Designing a minibinder against a Nocardioides zinc ribbon domain-containing protein

The surface covered on our target, a zinc ribbon domain-containing protein from Nocardioides, includes a glycine-rich helix, a neighbouring helix, and the end of a third with its following loop. It mixes hydrophobic side chains, charges and exposed backbone.

Target sequence: MTDREVWAEAAYKILGGVAGNYHAVVEYSQLGDEIQALSGVTTTRPVRSWIGSTLELVADRCVTEGIPPLTALVVRKDTGMVGETYDVVLTAIGADLIPDVMQREKHAAQSRLQCYQWANAEGLPPDGGRAALAPRLAASTARHAKLNPAPAKVCPKCNMALLPTGVCDSCY

Starting minibinder: NPSPEELALAAIARIEAVPDLKLRARVWRVEYRNTFASPKGRELLSAELRAEARRRYRAEMRRSGMKPLNQ

Folding the sequences together gives this model.
């Protein structure tokens, strides 16, 4: 098995575990650390250089196995939302890409709900639960709409915080 | 190509090598449900291996305080 395949197998199991707790998500950097810990296959490459191709395999596997797209459980640290890497889910299911960040997050929130239902997650209400936007996003959006616009220093592609150099270390 | 039992044993070994207790418990819940307590697991794995996996899994859940996933 290639490193990518080994990492995708680990990612699949880790995300299945995240799905087991209602509203649980995992950040990209934490997922990268957990993949390496579970698989025992490590790298010095930045997580952004390999996590997307790894999650592509996870999304494809979810379609093949008829389970909800576990990739929706992976969010950015700075926003609490899925990034552009969520496009691997849309591609795997044959859907159009969703350029609008809020519409993409709404799609991902529905996918996350499906994951919690599929896993019979701890804390899932008996009525099947409800899709939720990321808590930081919901609170930040309401406050921001009242006060002012704003974010400057995020990657326009994945909406992750940029390095001081202007480089996005959360994308590829 | 590895047998289903070889794959199941390798999965246990990888999980139990993880030092972080919360990660190990979360992955154990998934592995147990999907590999050992599933219809395919009952078909493909010996009762002895499934019983040992159940004992280890229950010990992991007690240690972590995590609740088992339902089938």

Initially, the binder's second helix lies across target Lys13, Ile14, Gly16, Gly17, Glu34 and Leu38, while its tail reaches target Asn120 and Glu122. All structures and outcomes here come from computation, not measurement. Mutations are always in the binder, and each mutant is made from and compared with the baseline, the best design so far.

Take aspartate in place of Val27, asparagine in place of Val30 and histidine in place of Arg33. I'd call this a heavy loser for predicted binding. No reliable pose emerges. Val27 had rested against target Lys13, Ile14 and Leu38, so burying a charge there is plausibly costly, though the mutations cannot be separated.

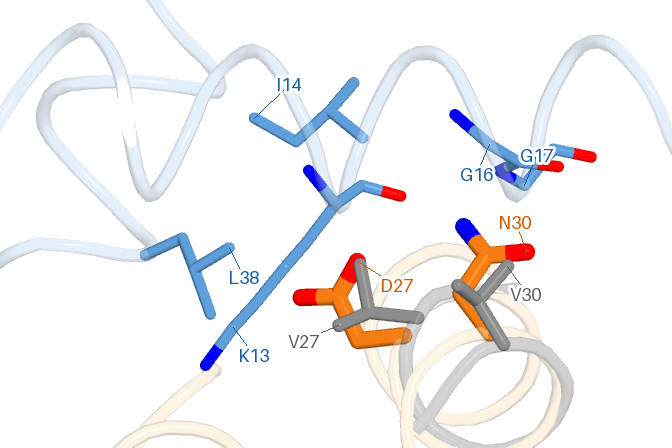
Aspartate and asparagine (orange) replace Val27 and Val30 (gray), overlaid on the earlier pose near target Ile14, Gly16 and Leu38 (blue). These views use one predicted model apiece and draw its polar contacts as dashes; a bond that most other predictions lack is treated as absent in the text.

With proline in place of Arg33 and valine in place of Asn70, the predicted binding outcome is a large loss. The binder cannot be placed confidently. Arg33 had grazed target Trp118 and Ala119, and Asn70 had met target Asn120. Proline may disrupt the second helix.

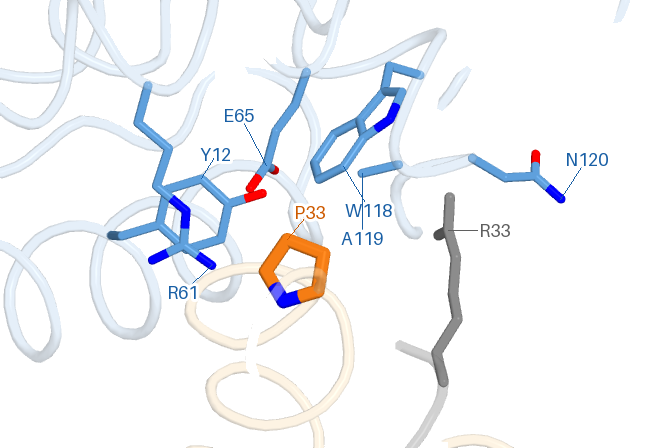
Proline replaces Arg33, overlaid on the earlier pose near target Trp118, Ala119 and Asn120.

So, threonine in place of Arg14, serine in place of Arg26 and serine in place of Leu69, versus the baseline: predicted binding is about the same. Arg14's hydrogen bond to target Leu38 and Arg26's salt bridge to target Glu34 disappear, as do Leu69's faint contacts. The binder docks differently, which may compensate. The baseline stays.

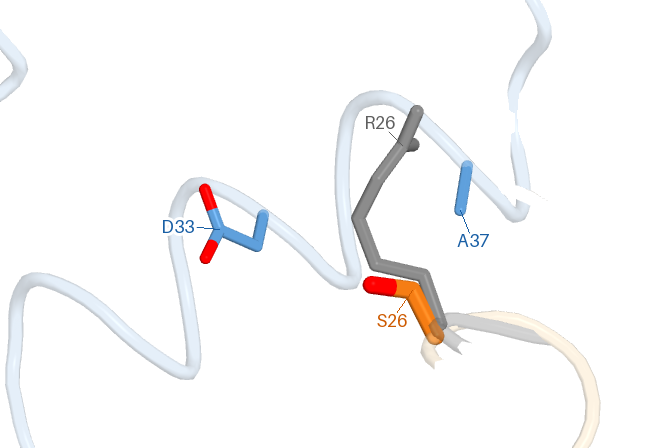
Serine replaces Arg26 near target Asp33 and Ala37, with the old binder overlaid on the new pose.

I'd call aspartate in place of Asn34 a winner for predicted binding, and it joins the baseline. Neither side chain touches the target steadily, and binder Val27 loses contact with target Lys13. The contacts do not explain this gain.

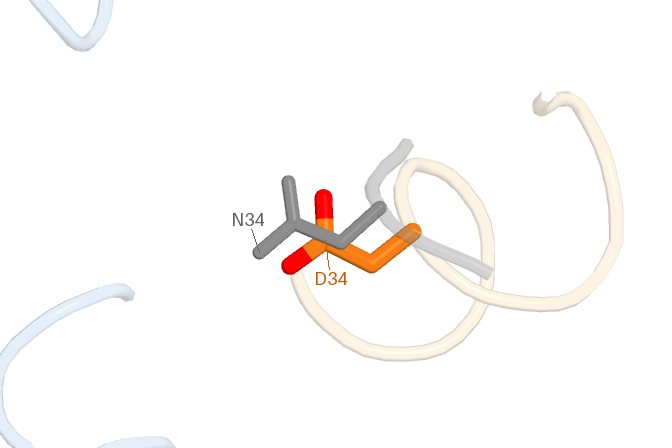
Aspartate replaces Asn34, with no target residue close enough to draw.

For glutamine in place of Ala11, proline in place of Val30 and histidine in place of Arg33, the computed outcome is a loss. The pose shifts: Gln11 hydrogen-bonds to target Leu38 and Pro30 meets target Ile14, but binder Val27 leaves Ile14 and Arg29 loses its bond to target Gly17. Proline may again strain the helix.

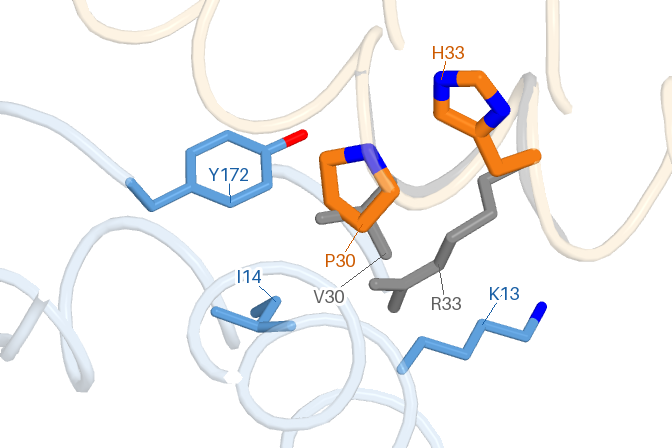
Proline and histidine replace Val30 and Arg33 near target Lys13 and Ile14, with the old binder overlaid on the new pose.

Now proline in place of Arg14, lysine in place of Glu31 and alanine in place of Lys67: this mutant is predicted to bind far more weakly. Its pose is uncertain. Glu31 had paired with target Lys13, and Lys67 had lain against target Glu122. Charge repulsion and a distorted first helix are both plausible causes.

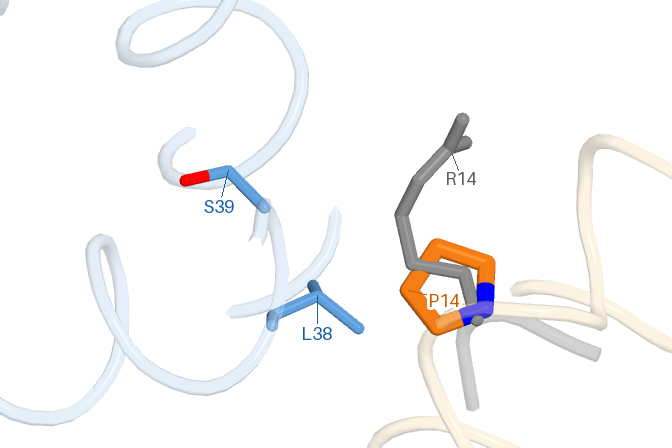
Proline replaces Arg14, overlaid on the earlier pose near target Leu38 and Ser39.

I'd call leucine in place of Arg14, with phenylalanine in place of Leu23, a big loser for modelled binding. No dependable pose results. Arg14 had only skimmed the surface, whereas Leu23 had fitted against target Ile14 and Glu34, where a ring might be too bulky.

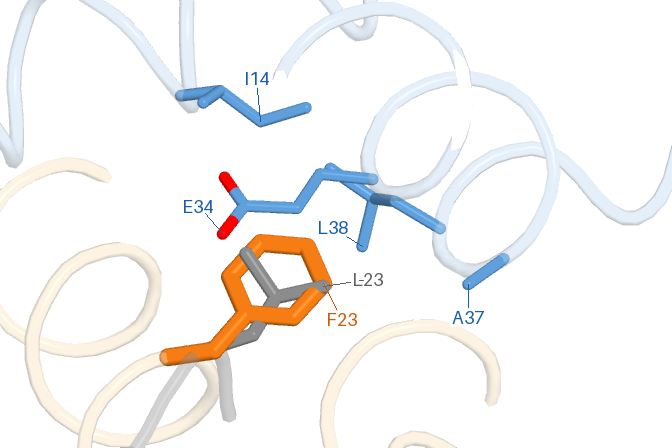
Phenylalanine replaces Leu23 near target Ile14, Glu34, Ala37 and Leu38.

With glutamate in place of Ala11 and alanine in place of Val30, the predicted binding outcome is a gain, and both carry forward. Where Ala11 scarcely reached target Lys13, Glu11 lies against it and forms a salt bridge. Ala30 touches target Gly16 more lightly than valine did, while binder Arg29 and Arg33 gain hydrogen bonds to the backbone of target Gly20 and Gly16, respectively. Charge pairing, easier access to the glycines, or both could be responsible.

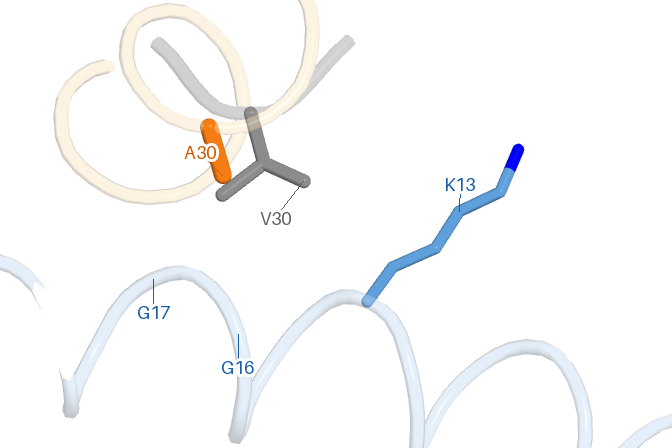
Alanine replaces Val30 near target Lys13, Gly16 and Gly17.

So, proline in place of Ala47 and glutamates in place of Arg54 and Arg58, versus the baseline: the mutant is predicted to bind tighter, and becomes the new baseline. These fourth-helix positions make no lasting target contact before or after. In the tail, Leu69 gains packing against target Gly20 and Asn70 a backbone hydrogen bond with target Asn120, while Lys67 loses a salt bridge to target Glu122. The effect is presumably indirect.

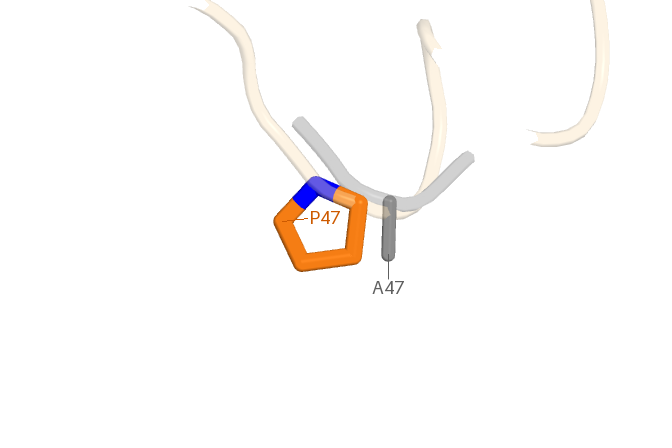
Proline replaces Ala47, with no target residue close enough to draw.

I'd call tyrosine in place of Arg14 a loser for predicted binding. Arginine sat near the like charge of target Lys13, whereas tyrosine rests on target Leu38 and bonds to its backbone. However, binder Val27 loses its packing against target Ile14 and Leu38, and Glu11 against Lys13. The local gain seems to cost better contacts nearby.

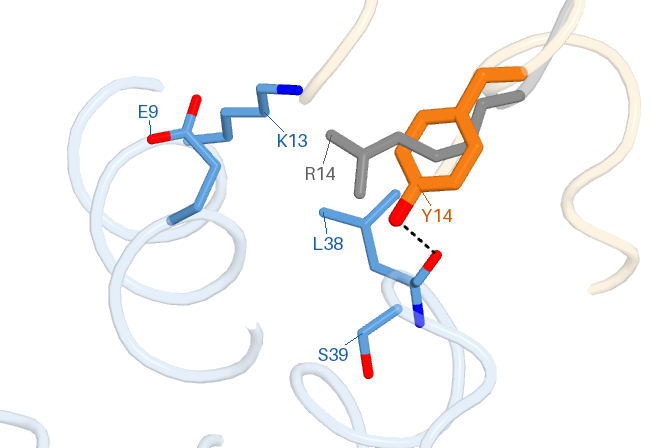
Tyrosine replaces Arg14 near target Glu9, Lys13, Leu38 and Ser39.

For aspartate in place of Glu11 and lysine in place of Arg33, the computed outcome is a large loss. Asp11 keeps the salt bridge to target Lys13 but not the packing. Lys33 bonds to the backbone of target Trp118, giving up arginine's bond to Gly16 and its packing against Trp118 and Ala119. The charges are unchanged, so reach and shape probably matter.

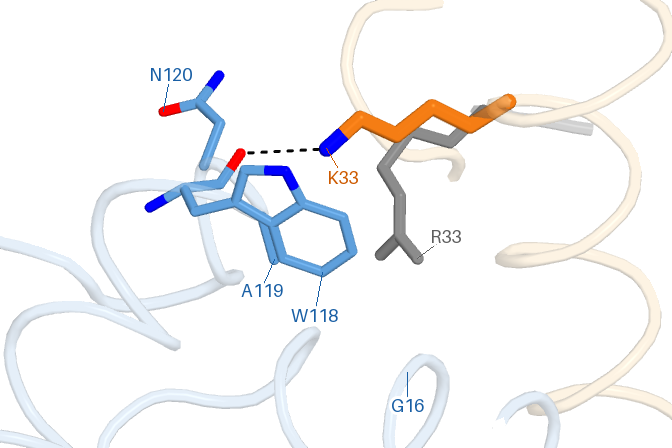
Lysine replaces Arg33 near target Gly16, Trp118 and Ala119.

Now glutamine in place of Arg14, threonine in place of Val18 and glycine in place of Ala30: the mutant is expected to bind more weakly. Gln14 hydrogen-bonds to target Lys13, but binder Glu31 loses its salt bridge there. Thr18, in a loop, only brushes target Leu38, against which valine had packed. Glycine may also loosen the second helix.

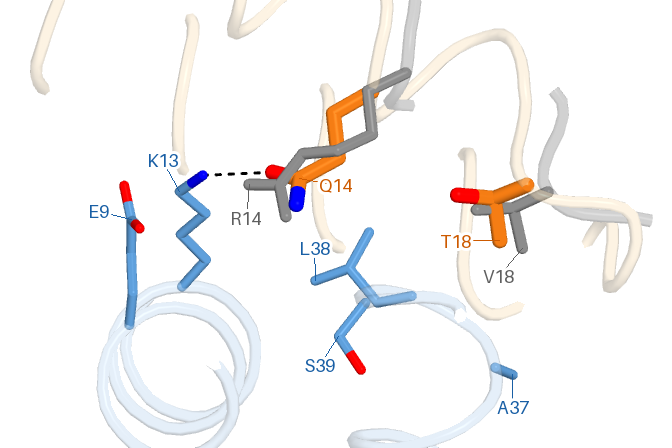
Glutamine and threonine replace binder Arg14 and Val18 near target Lys13, Ala37 and Leu38.

Take aspartate in place of Arg14, alanine in place of Leu23 and glycine in place of Ala30. I'd call this a loser for predicted binding, by a wide margin. No trustworthy pose appears. Trimming Leu23, which had leaned on target Glu34, and softening the helix may outweigh any relief of repulsion from target Lys13.

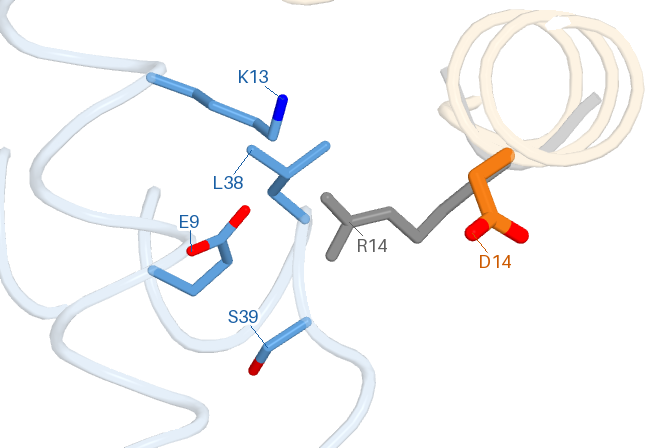
Aspartate replaces Arg14, overlaid on the earlier pose near target Glu9, Lys13 and Leu38.

With isoleucine in place of Val27 and glutamine in place of Glu31, the predicted outcome is a steep loss. Ile27 still meets target Ile14 and Leu38, but neutral Gln31 touches target Lys13 without a salt bridge, and binder Arg33 loses its bond to target Gly16. I suspect the missing charge, although isoleucine's bulk could contribute.

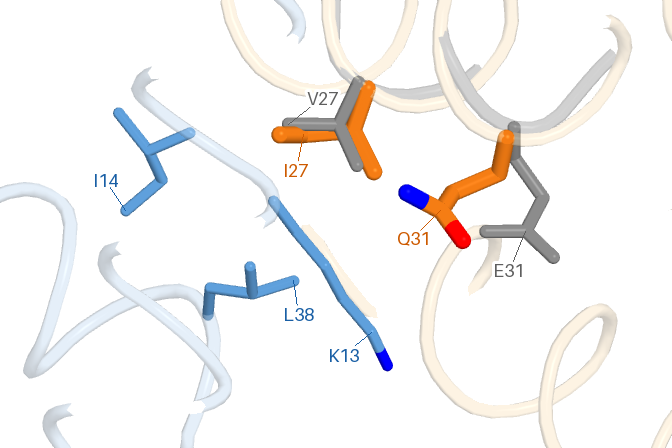
Isoleucine and glutamine replace Val27 and Glu31 near target Lys13, Ile14 and Leu38.

So, phenylalanine in place of Lys67 and arginine in place of Leu69, versus the baseline: modelled binding is much weaker. Phe67 loses lysine's contact with target Glu122. Arg69 merely grazes that glutamate, whereas leucine had nestled against target Gly20 and Asn120. Binder Arg29 also loses its bond to Gly20, suggesting that the tail helps seat the second helix.

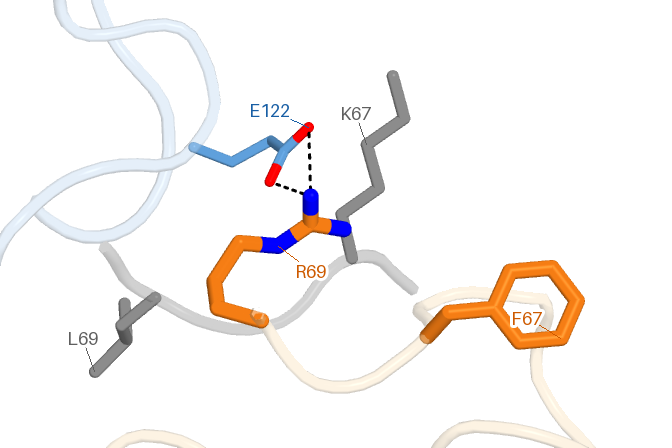
Phenylalanine and arginine replace Lys67 and Leu69 near target Glu122, with the old binder overlaid on the new pose.

The best design therefore carries Glu11, Ala30, Asp34, Pro47, Glu54 and Glu58. It is predicted to bind far better than the start, with a confidently modelled interface.

Final sequence: NPSPEELALAEIARIEAVPDLKLRARVWRAEYRDTFASPKGRELLSPELRAEAERRYEAEMRRSGMKPLNQ

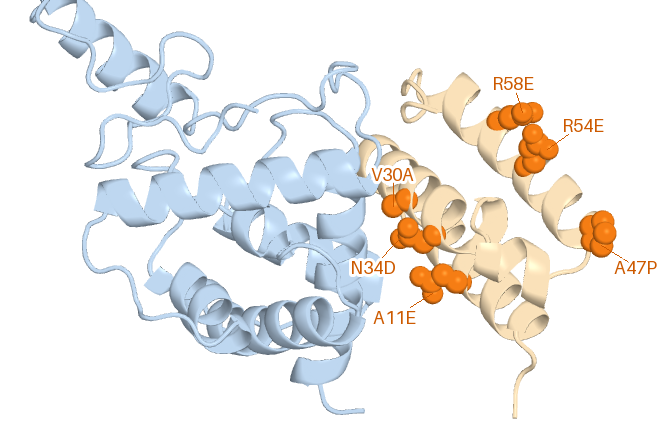
The final complex, with the target pale blue, the binder pale orange and the mutated side chains as orange spheres.

What does this target want? The predictions favor glutamates at binder positions 11 and 31, paired with target Lys13, and modest aliphatic side chains at 18, 23 and 27, covering target Ile14, Glu34 and Leu38. The preferred pose uses binder Arg29 and Arg33 to reach exposed glycine backbone, with a small alanine at 30. Binder Arg26 pairs with target Glu34, though another pose manages without it. The tail's Lys67, Leu69 and Asn70 hold the target loop around Asn120.

The predictions also favor binder Asp34 and the fourth-helix mutations as a group, for reasons the contacts leave open. They argue against proline or glycine in the contacting helices, charge at position 27, and new contacts at 14 that displace their neighbours. Most mutations came in combination, so these preferences remain inferences.